The target was a bacterial stress responsive A/B barrel domain.

Target sequence: MIKHIVMWKIKDFAEGNSKEQNCNKIKNELEALKSKIPCIKSIEVGINFSEDKAAYDLVLYSEFEDENALNEYQNHEEHLKVAKYIGLVREDRIIADYKL

Starting nanobody, numbered sequentially along the chain: ELQLVESGGGLVQAGGSLTVSCAASGFTLGSYVMGWSRQAPGKERELVAAIVFDGIISYADTVKGRFTISRDNAKNTLYLQMNSLKPEDTAMYYCAAALPDGSSTDIRFYAYWGQGTQVTVSG

This is the structural model for those sequences.
Amino acid sequence: MIKHIVMWKIKDFAEGNSKEQNCNKIKNELEALKSKIPCIKSIEVGINFSEDKAAYDLVLYSEFEDENALNEYQNHEEHLKVAKYIGLVREDRIIADYKL
Amino acid sequence: ELQLVESGGGLVQAGGSLTVSCAASGFTLGSYVMGWSRQAPGKERELVAAIVFDGIISYADTVKGRFTISRDNAKNTLYLQMNSLKPEDTAMYYCAAALPDGSSTDIRFYAYWGQGTQVTVSG
């Protein structure tokens, strides 16, 4: 089992939308992948509520059977559509991938 | 399996030109951020050119005006045309790809790498 965790900082305004609008859009589109990509075991997107300046705006918390499943997800056409939009609106990205 | 295979490296005289290419398999390169990096002996690897999925291009200042990145989506191939080559351009040249939500200008976001092709510029 693999945990795949990604955090983004989102631009204050991008693609005609506020940060709040873009965070909600990204959350909805990433979580909708659960029904489109069979290899996703679980997927959750959280929107940060903390005022700490170290906090990121958005977090993906997901699970996959193995590395092949994670790679299938990352390169899936439906994921790539969402990832392209994220690339237009984010300022920063960090990741952690670990095995259970 | 996602693979990047570079070719076209070789020996060239200063002032000359060379094109290196990178064949991608197992993915459609037009859906990724694609880049060329280089590593000279004793130096850190540096990103020299990138092309984003929407066609925006960036170059390192050291190669701007001399190097041209391009892609052929039908052949799933990335190119780097290198003109006015200098001895300091001598390096191993690597093709790389980043997921679309990664940075085009930050080498740390490039997750997929080829094995490289050597370019040697003699003075």
């Amino acid at each position: 089992m693999i945990k795949h965790i990604v955090m983004w900082k989102i631009k204050d305004f991008a693609e005609g939308n506020s940060k709040e609008q873009n965070c909600n859009k990204i959350k909805n589109e990433l979580e909708a992948l659960k029904s489109k990509i069979p290899c996703i075991k679980s997927i959750e997107v959280g929107i940060n509520f903390s005022e700490d300046k170290a906090a990121y705006d958005l977090v993906l918390y997901s699970e996959f059977e193995d590395e092949n499943a994670l790679n299938e997800y990352q390169n899936h056409e439906e994921h790539l559509k969402v990832a392209k939009y994220i690339g237009l609106v984010r300022e920063d990205r960090i990741i952690a991938d670990y095995k259970l | 399996e996602l693979q990047l295979v570079e070719s076209g490296g070789g020996l060239v005289q200063a002032g000359g030109s060379l094109t290196v290419s990178c064949a991608a398999s197992g993915f459609t390169l037009g859906s990724y951020v694609m880049g060329w990096s280089r590593q000279a002996p004793g130096k850190e690897r540096e990103l020299v050119a990138a092309i984003v999925f929407d066609g925006i291009i960036s170059y390192a200042d050291t190669v701007k005006g001399r190097f041209t990145i391009s892609r052929d989506n039908a052949k799933n191939t990335l190119y780097l045309q290198m003109n006015s080559l200098k001895p300091e351009d001598t390096a191993m040249y690597y093709c790389a790809a980043a997921l679309p939500d990664g940075s085009s200008t930050d080498i740390r976001f490039y997750a997929y790498w080829g094995q490289g092709t050597q370019v040697t510029v003699s003075g």

All structures and outcomes here came from computation and interface scoring, and none was measured in an experiment.

The first variant carried Y32->F in the binder's CDR1, and it scored about level with the starting design. The tyrosine had hydrogen-bonded to target N75 and rested against target L80. Phenylalanine keeps the ring but lacks the hydroxyl, so the tie suggested that the hydroxyl contributed little, although there was no reliable model of the new contacts to check this against. The starting design remained the reference, meaning the best design so far and the parent of the next variant.

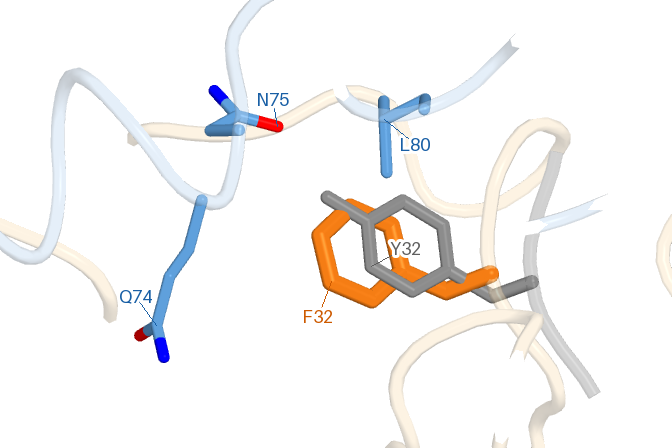
Y32->F beside target Q74, N75 and L80, with the old side chain in gray, the new one in orange and target residues in blue. Only one of the repeated predictions is pictured each time, with dashes for its possible hydrogen bonds; the description keeps to bonds found in a majority of the models.

With Y112->L in CDR3, the nanobody underperformed the reference in silico. Y112 had only grazed target Q74 and N75, and the leucine could not be placed with confidence. Such light contact did not readily explain the drop, though the tyrosine's reach or polar tip may have been useful there. Y112 was kept.

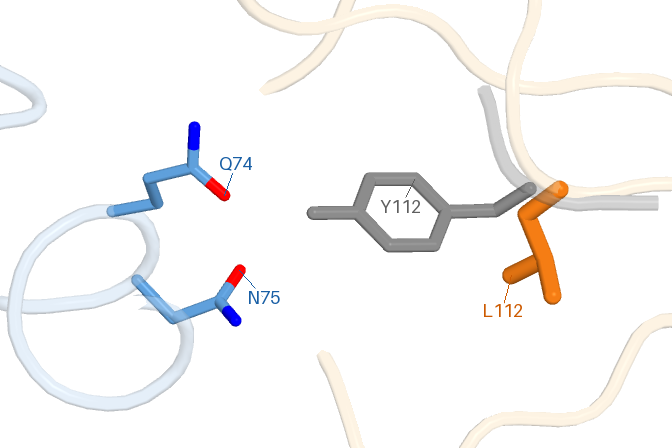
Y112->L shown with target Q74 and N75.

The CDR1 substitution S31->D was superior by the score. Serine had made only glancing contact with target L80 and K84, whereas the aspartate lay against K84 and formed a salt bridge with it. The likely benefit came from putting a negative charge within reach of a lysine that the small, neutral serine had hardly engaged. This variant became the reference, and D31 was carried forward.

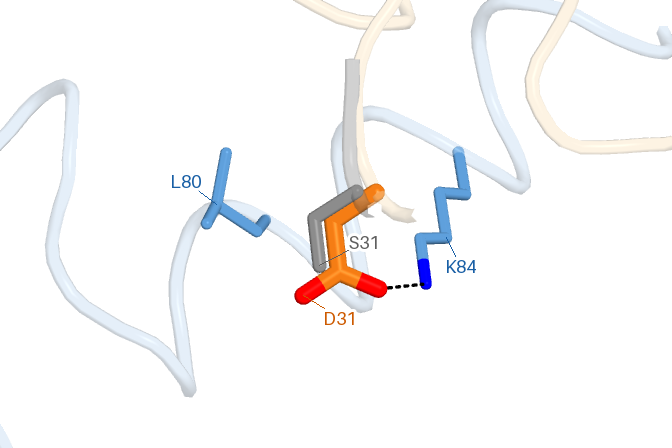
S31->D alongside target L80 and K84.

In CDR2, F53->L gave a variant that was far inferior by the score. In the reference, the phenyl ring sat against target K84 and L88, both on a helix, but the prediction for leucine gave no dependable arrangement. A lysine has a long hydrocarbon stem, which together with a neighboring leucine can make a good bed for a flat ring. Hydrophobic character alone was apparently not enough to replace that fit, and F53 stayed.

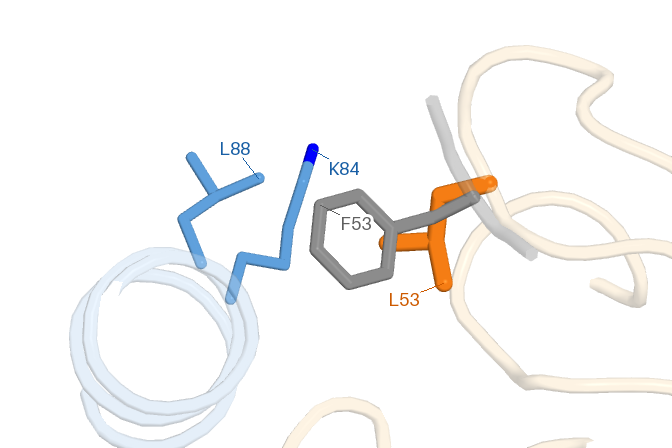
F53->L near target K84 and L88.

D101->I, in CDR3, underperformed by a wide margin in silico. The aspartate had been the most richly connected residue of the binder. It formed a salt bridge with target R93, a hydrogen bond to W8, a main-chain to main-chain hydrogen bond with A83 and a backbone hydrogen bond to R90, while nestling against A83, I86 and R93. No trustworthy pose emerged with isoleucine. Its side chain can neither pair with an arginine nor accept a hydrogen bond from a tryptophan, which probably accounted for the loss. The reference kept D101.

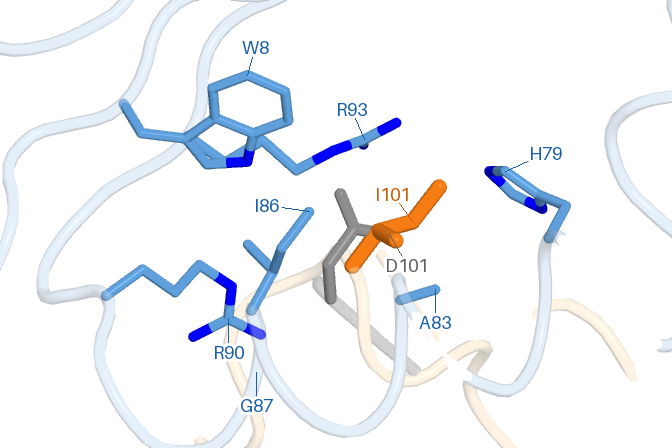
D101->I among target residues including W8, A83, I86, R90 and R93.

A variant with F53->Y was inferior to the reference by the score. The tyrosine still leaned on target K84 and added a hydrogen bond to that residue's backbone, but the contact that phenylalanine had made with target L88 was gone. The new polar bond seemed not to repay the lost nonpolar contact, perhaps because a hydroxyl must give up bonds to water in order to form one at an interface. The substitution was dropped.

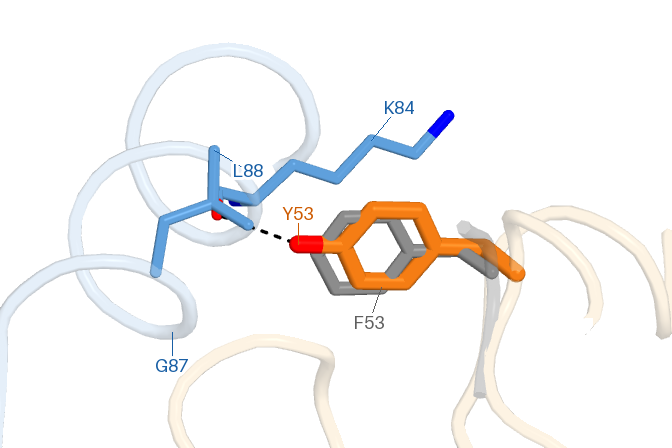
F53->Y with target K84, G87 and L88.

The variant bearing F109->E in CDR3 greatly outperformed the reference in silico. Phenylalanine had lain against target R93, while the glutamate formed a salt bridge with target R90. Elsewhere, binder G102 lost its backbone hydrogen bond to R90. This arginine-bearing patch appeared to suit a complementary charge much better than an aromatic ring, even with that bond gone. E109 joined D31 in the new reference.

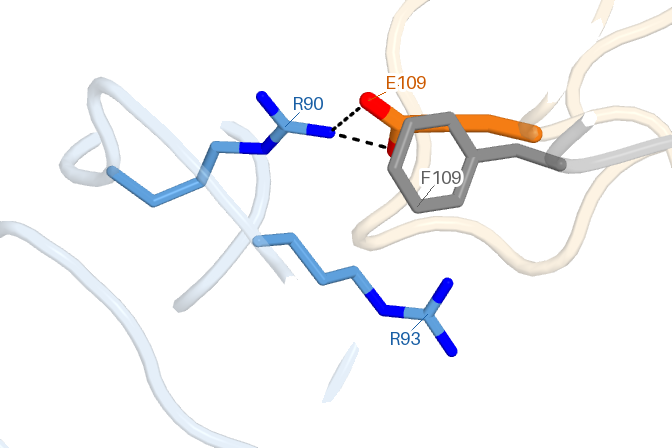
F109->E next to target R90 and R93.

P100->A, also in CDR3, left the design far inferior by the score. The proline had fitted against target L80, A83 and K84, and the alanine version could not be positioned reliably. Proline offers a compact nonpolar ring and also restricts the backbone, here directly before binder D101. Alanine may have cost both contact surface and loop rigidity, so the result could not be assigned to either alone. P100 was retained.

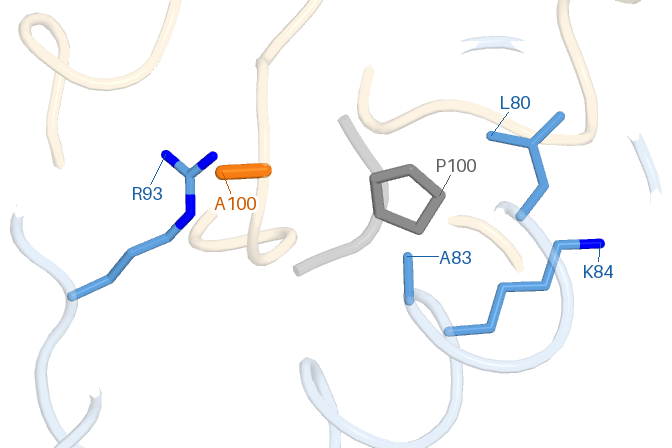
P100->A, laid onto the earlier design's pose, with target L80, A83, K84 and R93.

F53->Y was then tested on the reference containing E109, where it underperformed heavily in silico. As before, tyrosine touched target K84 and hydrogen-bonded to its backbone while giving up L88. Binder G102 regained its backbone hydrogen bond to target R90, yet the added bonds did not rescue the variant. Phenylalanine was thus preferred in both backgrounds, by a larger margin in this one, and it remained in place.

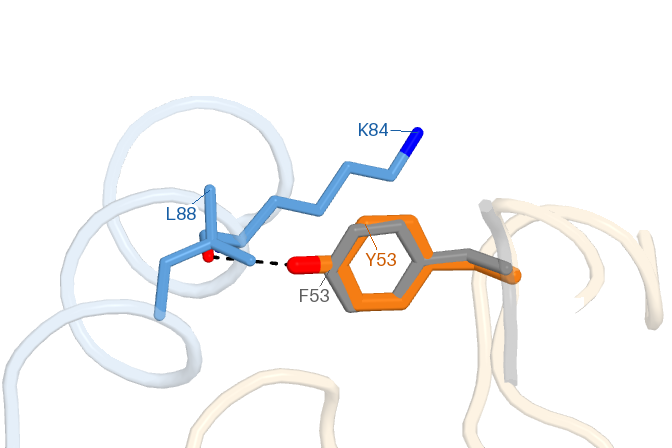
F53->Y beside target K84 and L88.

Back in CDR1, Y32->V proved much inferior by the score. The tyrosine's hydrogen bond to target N75 and its contact with L80 gave way to a model too uncertain to interpret. Set beside the earlier tie for phenylalanine, this pointed to the aromatic ring as the useful part of Y32, since a short, branched valine would struggle to span the same distance. That comparison did cross different references. Y32 was left as it was.

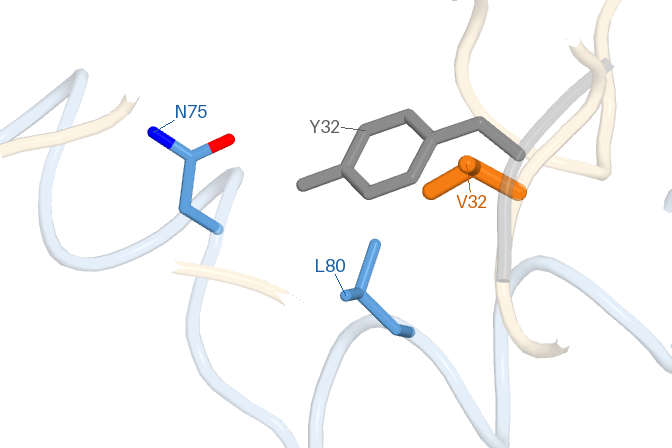
Y32->V with target N75 and L80.

The CDR3 substitution L99->D underperformed the reference severely in silico. Leucine had rested against target Q74, and no convincing geometry was found for aspartate. One plausible reading was that a nonpolar contact had been exchanged for a charge that was costly to remove from water. Acidic residues had helped at binder positions 31 and 109, but that benefit did not extend to this site, and the variant was set aside.

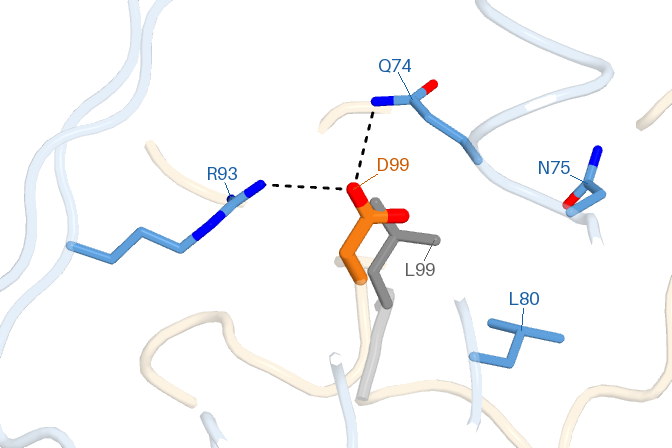
L99->D amid target Q74, N75, L80 and R93.

At the same position, L99->I was also far inferior by the score. Isoleucine matches leucine in size and is similarly hydrophobic, but it branches closer to the backbone. Its placement was uncertain, so the fate of the contact with target Q74 could not be read. Taken with the aspartate result, this suggested that the site depended on leucine's particular shape, either for meeting the target or for supporting the loop. The reference retained L99.

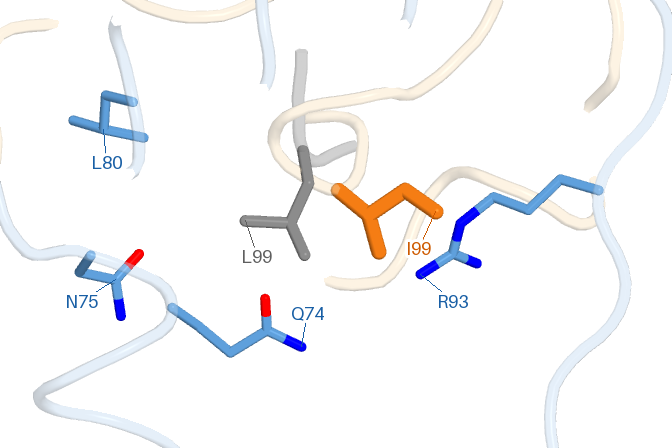
L99->I in the vicinity of target Q74, N75, L80 and R93.

With D101->M, the design underperformed sharply in silico. Methionine is flexible and could in principle adapt to the nonpolar surfaces of target A83 and I86, but it cannot reproduce the aspartate's salt bridge to R93 and is a poor hydrogen-bond partner for W8. The prediction did not settle on a credible pose. A branched and a flexible hydrophobic residue had now both fared poorly, which supported a need for the carboxylate. D101 stayed.

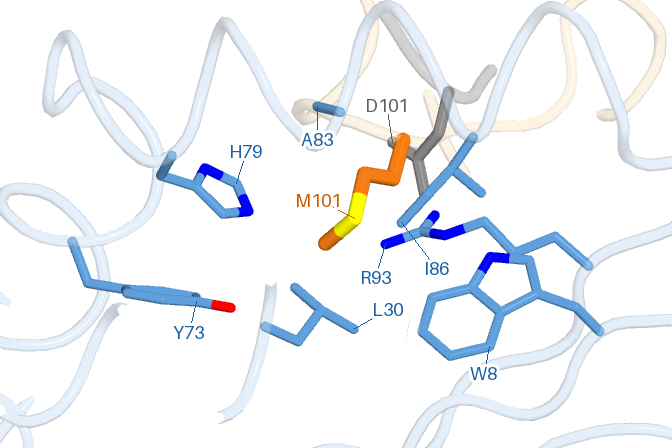
D101->M surrounded by target residues including W8, Y73, A83, I86 and R93.

S103->Y in CDR3 was inferior by the score, and by a large amount. The serine had only brushed target R90. Tyrosine made fuller contact with R90 and D92 and hydrogen-bonded to the backbone of target E91 and D92, while binder G102 recovered its backbone bond to R90. However, the salt bridge between binder E109 and target R90 disappeared. The bulky ring may have gained its contacts at the expense of a more valuable charge pair, and it was not adopted.

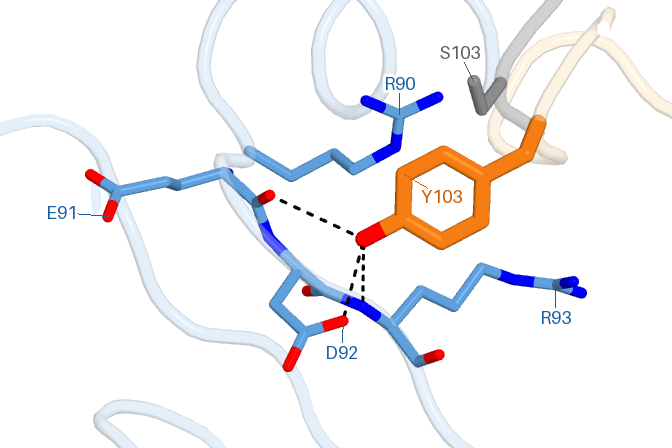
S103->Y along target R90, E91, D92 and R93.

The neighboring substitution S104->A outperformed the reference in silico. Neither serine nor alanine made steady contact with the target. The only change noted elsewhere was that binder E109 came close to the like charge of target D92, which would ordinarily be unfavorable. The contacts therefore did not explain the gain, and an effect on the conformation of CDR3 was only a possibility. A104 was carried forward with D31 and E109.

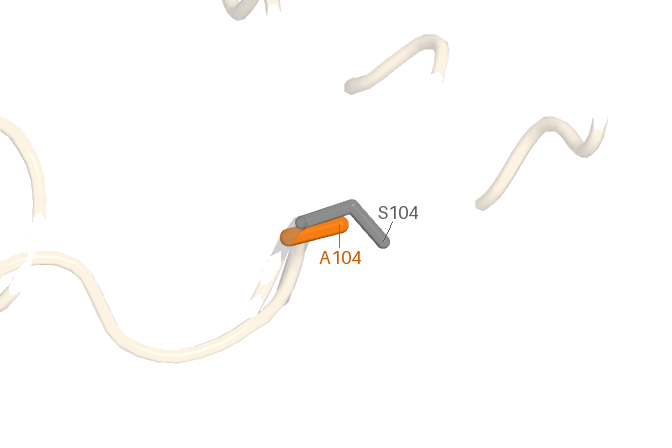
S104->A, with no target residue near enough to be drawn.

Against that reference, F53->V was markedly inferior by the score. Valine kept contact with target K84 but did not reach L88, and binder D31 lost both its close contact and its salt bridge with K84. Binder E109 gained a salt bridge to target R93, which did not compensate. The phenyl ring may have helped hold K84 where D31 could meet it. With leucine, tyrosine and valine all falling short, a wholly nonpolar aromatic ring looked the best fit, and F53 was kept.

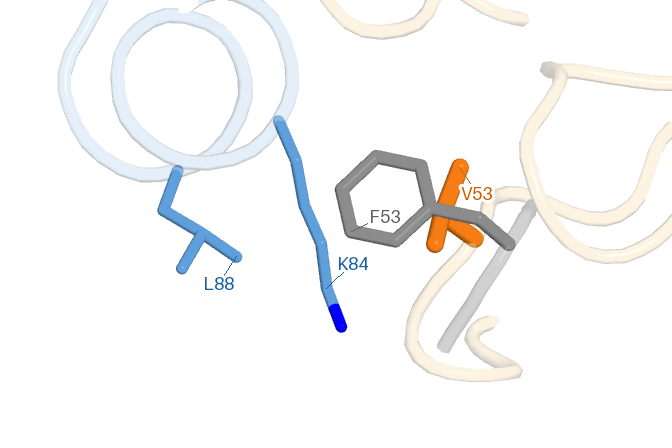
F53->V shown with target K84 and L88.

P100->G produced a variant that underperformed greatly in silico. Proline's contacts with target L80, A83 and K84 had no reliably modelled counterpart with glycine. Having no side chain and the most flexible backbone, glycine removes both things that proline probably supplied, in agreement with the alanine result. The reference was unchanged.

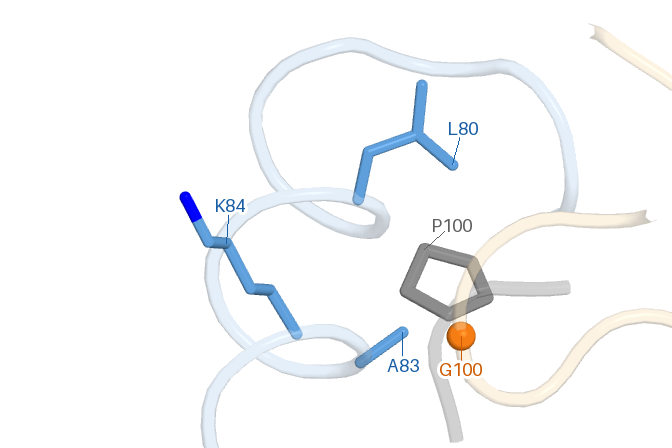
P100->G opposite target L80, A83 and K84.

The best design overall combined S31->D, F109->E and S104->A, and it was far superior to the starting nanobody by the score. Its interface was predicted with confidence and included a hydrogen bond from binder Y112 to target N75.

Final sequence: ELQLVESGGGLVQAGGSLTVSCAASGFTLGDYVMGWSRQAPGKERELVAAIVFDGIISYADTVKGRFTISRDNAKNTLYLQMNSLKPEDTAMYYCAAALPDGSATDIREYAYWGQGTQVTVSG

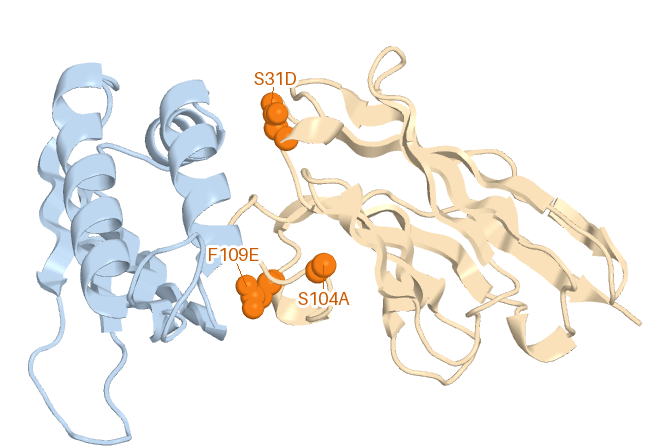
The whole final complex, with the target in pale blue, the binder in pale orange and the side chains that differ from the start as orange spheres.

For this target, the predictions favored a binder that placed acidic side chains directly opposite basic ones: D101 at target R93 and the nearby W8, E109 at target R90, and D31 at target K84. Along the target's helices they favored closely fitting rings and nonpolar groups, with binder P100 against L80, A83 and K84, F53 across K84 and L88, and L99 against Q74. An aromatic residue was preferred at binder position 32, with the hydroxyl apparently optional, and tyrosine was preferred to leucine at 112. Alanine was favored over serine at 104, for reasons the contacts did not reveal.

The predictions disfavored replacing binder D101 with a hydrophobic residue, trimming P100 or Y32, putting an acid at 99, and making even conservative substitutions at L99 or F53. They also disfavored extra hydrogen bonds that came with the loss of an existing interaction, as when tyrosine at 53 gave up target L88 or tyrosine at 103 cost binder E109 its salt bridge to target R90.